Researcher: A cysteine sits near the start of a target helix, with an arginine beside it. What protein is this?

Modeller: A Sel1 repeat family protein from Pseudomonas, possibly just one domain. The structures and outcomes we discuss are computed predictions about the interface, not measurements.

Researcher: The target sequence is: MEAGVSLELAELLSGHSLRTWWRRLARGQARRLPGNDTRGRARLALSSLWPCLPDAQEPLDAALLLAADQGNAQAQVELGQWLVLAGRSRSALALWEAAAKQGHAGAMQLLAMHHLPLLPCRAVMWLARAAEAGDPIGQAQFLALFPKGSIGLTPLK

The starting minibinder is: MSKIEELFELLEELADYVDEGDKEKAEEVEREIKELIREMAEELEEAAEEGGEEAPVEIDPEQFTNPEPLTAAAYILIKAIKEFRQ

This is the structural model for those sequences.
């Protein structure tokens, strides 16, 4: 059976917008597989996506791509790391956000690190979520930004 | 929805408005966050008094006029509540 991916994932990986993918399908420049996936999304033939992927030092495993498209949080984190290496950091953030909303603390830490230079409020928000999920690395990162006493809290006796 | 979950949703809204540069909406959400923090801190204080203990922290949300320290104060309160409940 031929493997299919969502157009949303195709947009993240390829640099073609969702609208461009629909246009390519209509013009026969990409192939839609019969039926929809289990989430009701159109199925783009993986063979149509593969030539549009960025060149990267490491090959992309099709199984990782398919697992990420199906919502596996760890696969989304790993695919996002591949995208950073391929020069598509904004696409990586989208995958990490999807994983973080599923409770993946590693994704929350990656989001915090990437947002910190430009969007410090969002970075602190992601650190708080990671620490609330019980992640000791997130707790250590929070203390690096807000050492005890740095924000003026007064402990009760 | 628990107050901890509600607080995290408000913190995400705050980050959204700060990122967008919408100062008026960010200030509105900050007021909502401060009110929720005050309620949660009062509940923690009451629970500690019932158990014959002092509350582990006292937070005055009016001290935090910027989004990042306010977000940090919210997390410190959540941590104190969870450690108190164990």
């Amino acid at each position: 059976m031929e493997a299919g991916v969502s157009l949303e994932l195709a947009e993240l990986l390829s640099g073609h917008s969702l609208r461009t993918w629909w246009r390519r399908l209509a013009r026969g420049q990409a192939r839609r597989l019969p039926g929809n996936d289990t989430r009701g999304r159109a199925r783009l033939a993986l063979s149509s996506l593969w030539p549009c992927l960025p060149d990267a030092q490491e090959p992309l495993d099709a199984a990782l791509l398919l697992a990420a498209d199906q919502g596996n949080a760890q696969a989304q984190v790993e695919l996002g790391q591949w995208l950073v290496l391929a020069g598509r950091s904004r696409s990586a953030l989208a995958l990490w956000e999807a994983a973080a909303k599923q409770g993946h603390a590693g994704a929350m830490q990656l989001l915090a690190m990437h947002h910190l230079p430009l969007l410090p409020c969002r970075a602190v928000m992601w650190l708080a979520r990671a620490a609330e999920a019980g992640d000791p690395i997130g707790q250590a990162q929070f203390l690096a930004l807000f050492p005890k006493g740095s924000i003026g809290l007064t402990p009760l006796k | 929805m628990s107050k901890i979950e509600e607080l995290f949703e408000l913190l995400e809204e705050l980050a959204d408005y700060v990122d967008e540069g919408d100062k008026e909406k960010a200030e509105e959400v900050e007021r909502e966050i401060k009110e929720l923090i005050r309620e949660m801190a009062e509940e923690l204080e009451e629970a500690a008094e019932e158990g014959g203990e002092e509350a582990p922290v006292e937070i005055d949300p009016e001290q935090f006029t910027n989004p990042e320290p306010l977000t940090a104060a919210a997390y410190i309160l959540i941590k104190a509540i969870k450690e108190f409940r164990q």

It has 86 residues, so higher residue numbers belong to the target. Each round is compared with the best design so far.

We begin with glutamate 9 to aspartate and leucine 11 to methionine, in the binder's first helix. The originals graze Arg129 and Met125, respectively. Is less affinity predicted?

Modeller: No, far more, and both mutations carry forward. Asp9 has no steady contact here, while Met11 brushes Met125 and Ala128. That hardly explains the gain, and neither mutation can be credited alone.

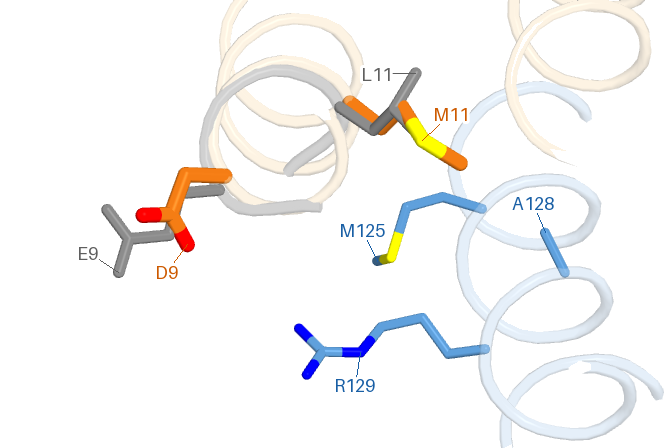
Leucine 11 to methionine and glutamate 9 to aspartate near Met125, Ala128 and Arg129, with old side chains gray, new ones orange and target residues blue. Only one of the repeated predictions is pictured each time, with dashes for its possible hydrogen bonds; the text follows the consensus of the predictions, so the two can differ.

Researcher: Say we change aspartate 16 to valine, where the aspartate forms a salt bridge with Arg122. Gain, loss or no real change?

Modeller: A large predicted loss, with no reliable binding geometry. Valine cannot balance the arginine's charge, which probably explains it.

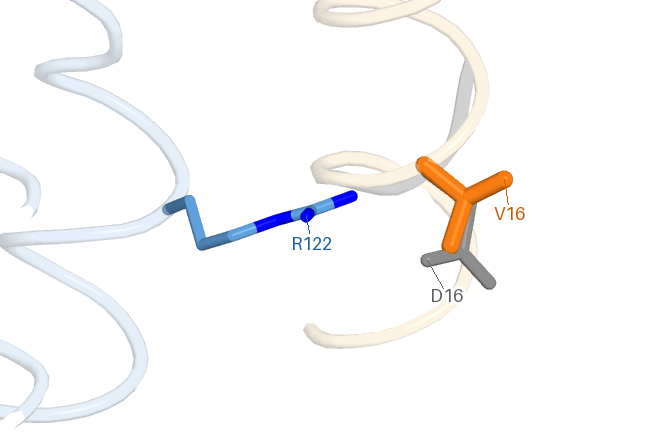
Aspartate 16 to valine beside Arg122.

Researcher: Take glutamate 12 to aspartate. Glu12 lies against Met125 and pairs with Arg129. Does the variant bind less or more avidly?

Modeller: Far less avidly, by prediction, and its placement is uncertain. The charge survives, so reach seems to matter: aspartate is one carbon shorter.

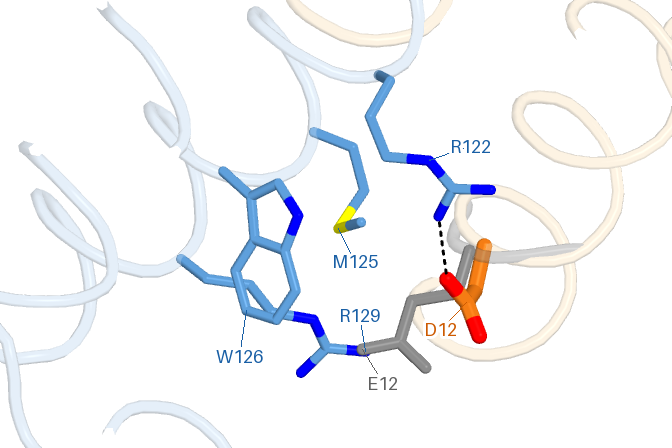
Glutamate 12 to aspartate near Met125 and Arg129.

Researcher: Leu14 touches Cys121, and the loop's Ile59 touches Leu153. In the third helix, Glu68 meets Pro120, Cys121 and Val124, while Ile76 meets Phe142, Ile151 and Leu153. Say what happens with leucine 14 to isoleucine, isoleucine 59 to phenylalanine, glutamate 68 to leucine and isoleucine 76 to valine.

Modeller: The modelled interaction loosens. Ile14 and Phe59 lose steady contact, Leu68 trades Val124 for Phe146, and Val76 keeps the same partners. Despite new contacts elsewhere, Val18 and Pro67 also leave Cys121, so poorer packing there may contribute.

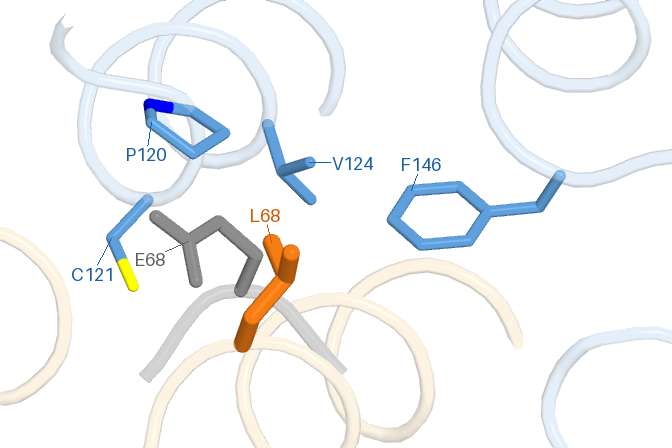
Glutamate 68 to leucine among Pro120, Cys121, Val124 and Phe146.

Researcher: Consider isoleucine 59 to arginine, phenylalanine 64 to leucine, glutamate 68 to arginine and isoleucine 78 to glutamate. Besides the contacts of Ile59 and Glu68, Phe64 covers Ile151 and Leu153, and Ile78 skims Glu132. Should it keep, gain or lose binding?

Modeller: It is expected to lose a great deal, and no dependable pose emerges. Putting charge beside the greasy Leu153 could be costly, but no mutation is isolated.

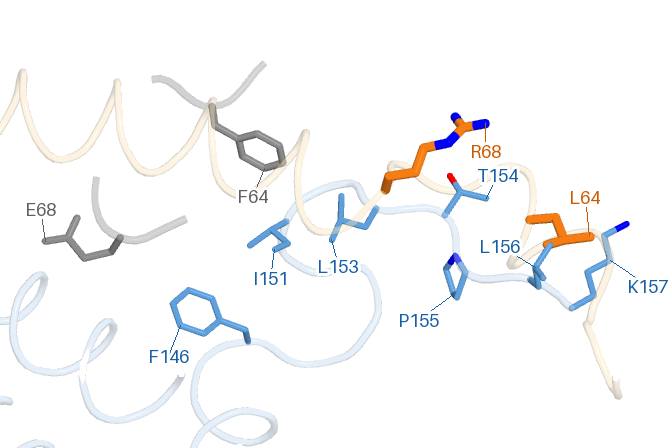
Glutamate 68 to arginine and phenylalanine 64 to leucine, laid onto the earlier design's pose, with Phe146, Ile151 and Leu153.

Researcher: Ala15 rests against Cys121 and Arg122. Does alanine 15 to isoleucine retain less affinity?

Modeller: Yes, far less is predicted, with no clear docking arrangement. A branched side chain probably cannot fit where the helices come so close.

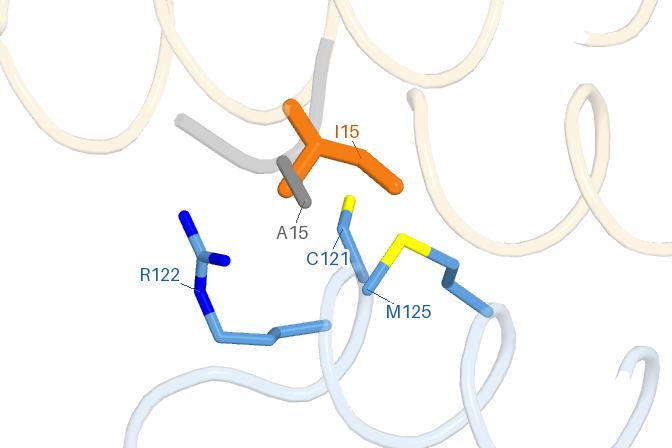
Alanine 15 to isoleucine near Cys121, Arg122 and Met125.

Researcher: Say we combine glutamate 12 to lysine with tyrosine 75 to valine. Glu12 pairs with Arg129, and Tyr75 spans Ala128, Ala131, Glu132 and Phe142. Gain, loss or neither?

Modeller: A large computed loss, leaving the pose unresolved. Lysine may repel Arg129, and valine covers much less surface than an aromatic ring. Either could be responsible.

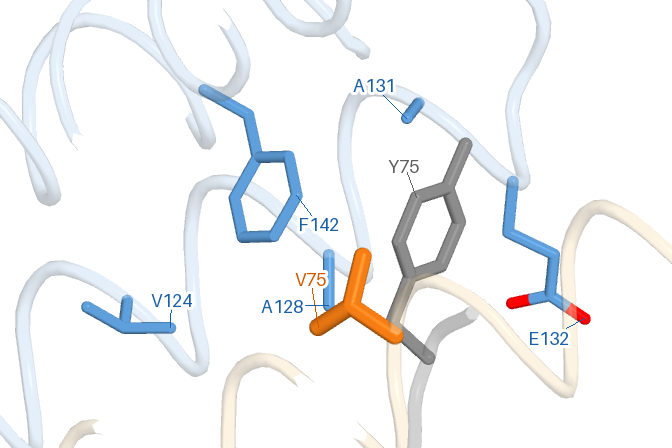
Tyrosine 75 to valine near Ala128, Ala131, Glu132 and Phe142.

Researcher: In the binder's loop, Val57 only just reaches Thr154 and Leu156. Does valine 57 to phenylalanine bind less or more avidly?

Modeller: More avidly in the prediction, making it the best design so far. Phe57 settles against Leu153, while Phe64 gives up that contact. The larger ring plausibly buries this hydrophobic residue better.

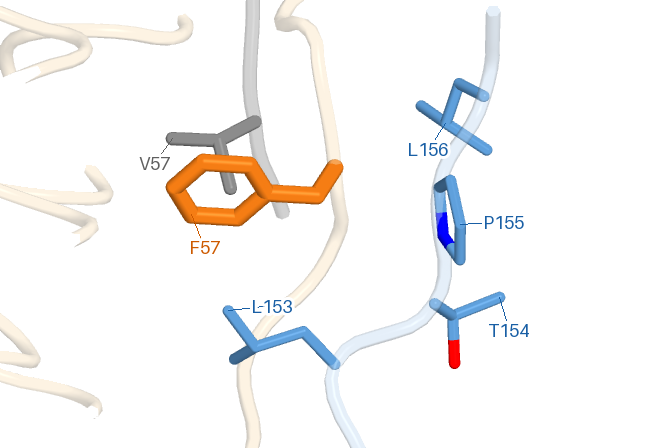
Valine 57 to phenylalanine beside Leu153, Thr154 and Leu156.

Researcher: Lys34 has no steady partner, Gln63 hydrogen-bonds to Gly152's backbone, Pro69 grazes Phe146 and Ile151, and Ile76 meets Phe142, Ile151 and Leu153. What do lysine 34 to arginine, glutamine 63 to lysine, proline 69 to aspartate and isoleucine 76 to asparagine do?

Modeller: They tighten the predicted interaction, and all four are kept. Arg34 and Lys63 make no lasting contact, and Asp69 lies against Ile151. Asn76 still touches Phe142 and Leu153 and hydrogen-bonds to Ile151's backbone. Tyr75 gains a hydrogen bond to Glu132's backbone, while Glu68 leaves Cys121. Satisfying backbone groups may help, though the credit cannot be divided.

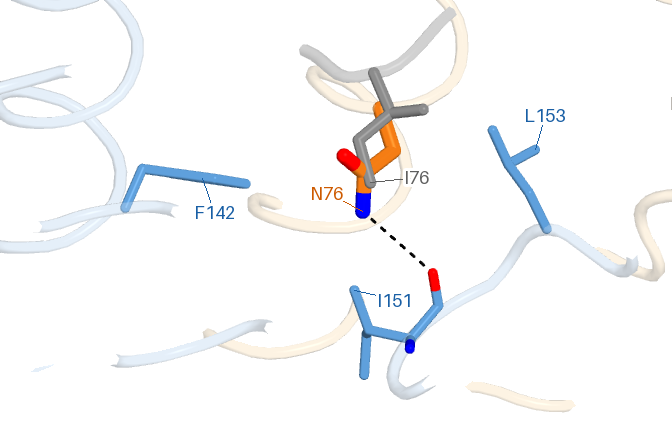
Isoleucine 76 to asparagine among Phe142, Ile151 and Leu153.

Researcher: Val18 sits against Cys121. Is valine 18 to phenylalanine expected to keep, gain or lose binding?

Modeller: It is predicted to lose binding. Phe18 scarcely reaches the cysteine, suggesting that the ring cannot sit where the compact valine does.

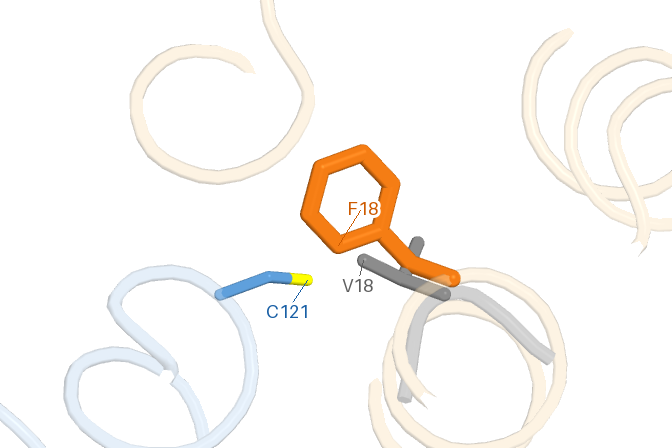
Valine 18 to phenylalanine beside Cys121.

Researcher: Asp19 touches Leu119 and forms a salt bridge with Arg122. Does aspartate 19 to isoleucine retain less affinity?

Modeller: Yes, much less in the model. Ile19 still touches both residues, which points to the missing salt bridge as the cause.

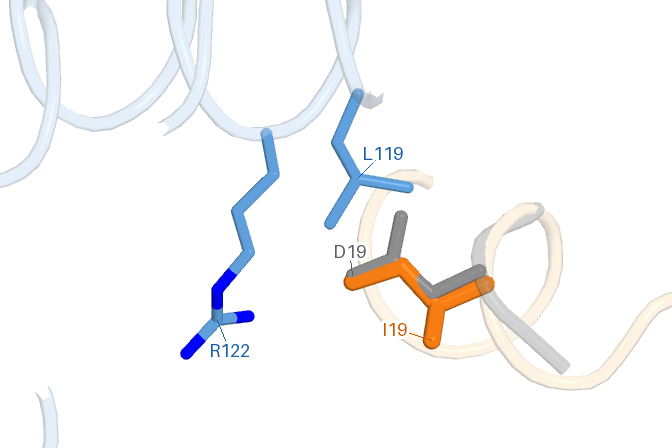
Aspartate 19 to isoleucine near Leu119 and Arg122.

Researcher: Glu58 touches Leu156 and shares a backbone hydrogen bond with Thr154. Say we change glutamate 58 to threonine. Gain, loss or neither?

Modeller: No real change is predicted, so Glu58 stays. Threonine preserves both contacts, presumably because backbone pairing needs no particular charge.

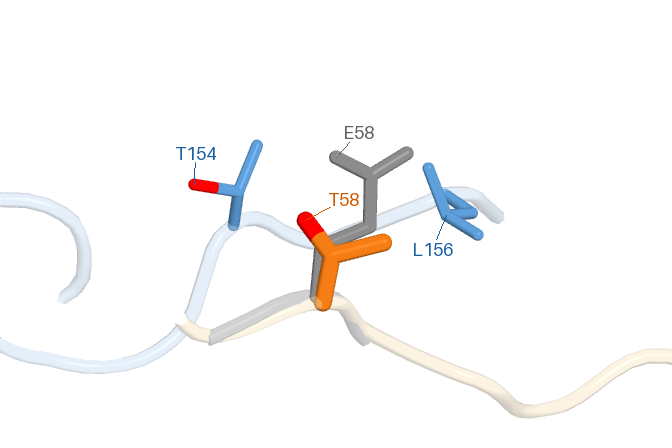
Glutamate 58 to threonine near Thr154 and Leu156.

Researcher: Ile59 now meets Gly152 and Leu153, and Glu68 meets Pro120 and Val124. With isoleucine 59 to methionine and glutamate 68 to phenylalanine, is binding less or more avid?

Modeller: Far less avid, as computed. Phe68 adds Phe146, but Met59 loses Gly152, and the hydrogen bonds from Tyr75 and Asn76 disappear. The new shapes may shift the binder, though neither is tested alone.

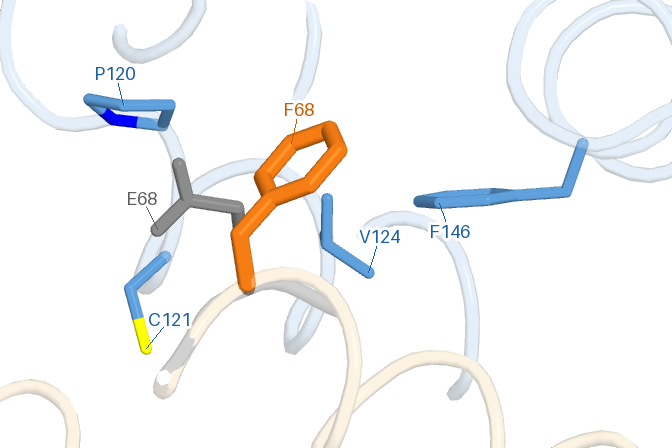
Glutamate 68 to phenylalanine among Pro120, Cys121, Val124 and Phe146.

Researcher: Phe8 covers Ala128, Arg129 and Glu132, Glu12 pairs with Arg129, Phe57 covers Leu153, and Lys82 pairs with Glu132. Say what happens with phenylalanine 8 to proline, glutamate 12 to glutamine, phenylalanine 57 to aspartate and lysine 82 to proline.

Modeller: The predicted interaction loosens greatly, and no trustworthy pose remains. Two rings and two charged partners go at once, and prolines can disrupt helices, so several causes are plausible.

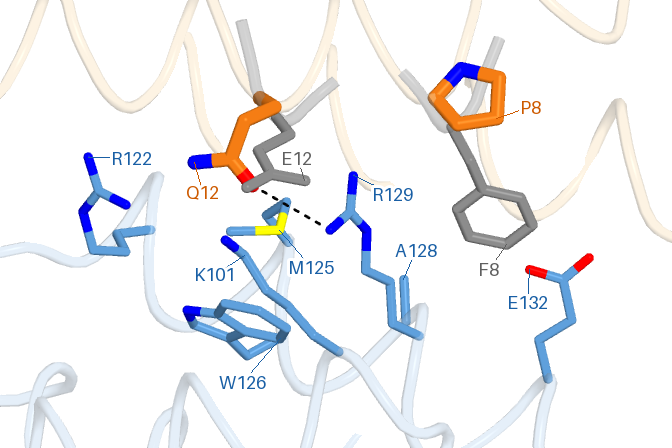
Glutamate 12 to glutamine and phenylalanine 8 to proline near Met125, Ala128, Arg129 and Glu132.

Researcher: Leu77 lightly brushes Leu153. Should leucine 77 to valine keep, gain or lose binding?

Modeller: It is expected to keep about the same binding, and Leu77 stays. Val77 also brushes Leu153, suggesting a peripheral position, although Asp69's contact and Asn76's hydrogen bond with Ile151 drop out.

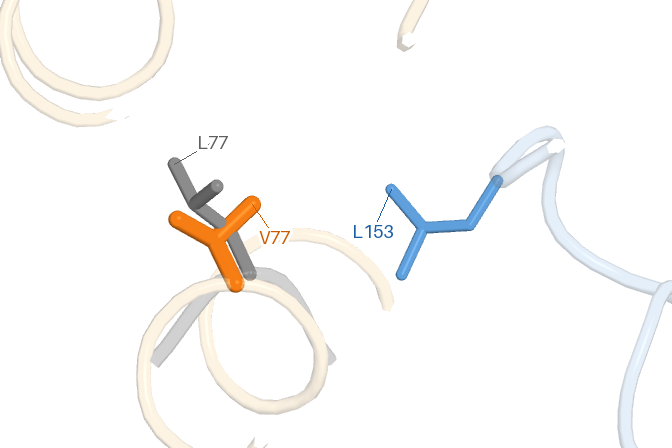
Leucine 77 to valine beside Leu153.

Researcher: Back at Ala15, against Cys121 and Arg122, does alanine 15 to leucine retain less affinity?

Modeller: Yes, far less is predicted, without a convincing pose. Leucine branches farther out than isoleucine yet fares similarly, so bulk itself is the likely problem.

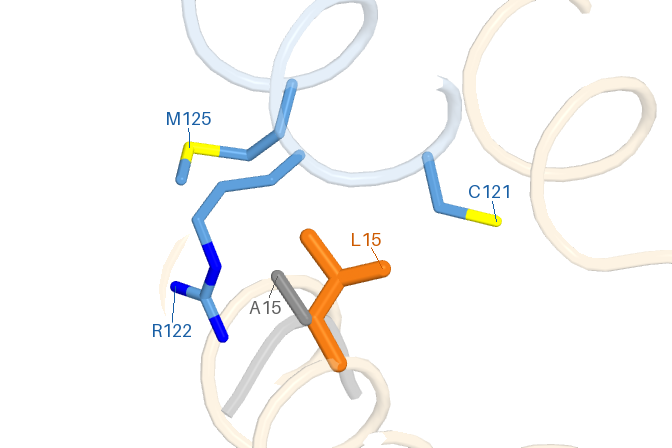
Alanine 15 to leucine near Cys121, Arg122 and Met125.

Researcher: Which design is best overall?

Modeller: The one carrying Asp9, Met11, Arg34, Phe57, Lys63, Asp69 and Asn76. It is predicted to bind far better than the start, with a confidently modelled interface in which Asp9 now pairs with Arg129.

Its sequence is: MSKIEELFDLMEELADYVDEGDKEKAEEVEREIRELIREMAEELEEAAEEGGEEAPFEIDPEKFTNPEDLTAAAYNLIKAIKEFRQ

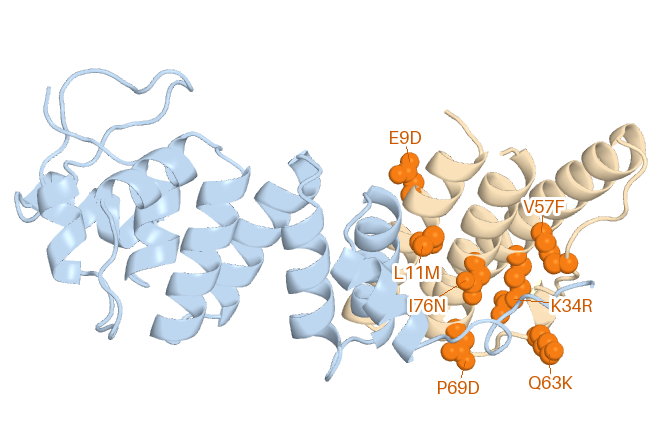
The final complex, with the target pale blue, the binder pale orange and side chains that differ from the start as orange spheres.

Researcher: What does this target want from a binder?

Modeller: The predictions favor acids facing its arginines: Asp16 and Asp19 for Arg122, and the longer Glu12 for Arg129. Beside Cys121, they favor a tiny Ala15 and a compact Val18. The target's Leu153 suits an aromatic residue at binder position 57, while position 58 pairs through its backbone and tolerates threonine.

Phe8, Ile59, Glu68, Tyr75, Asn76 and Lys82 also carry the modelled interface, supplying packing, hydrogen bonds and a salt bridge, though they change only in combinations. The predictions argue against removing the acids at 16 and 19, shortening the one at 12, or adding bulk at 15 and 18.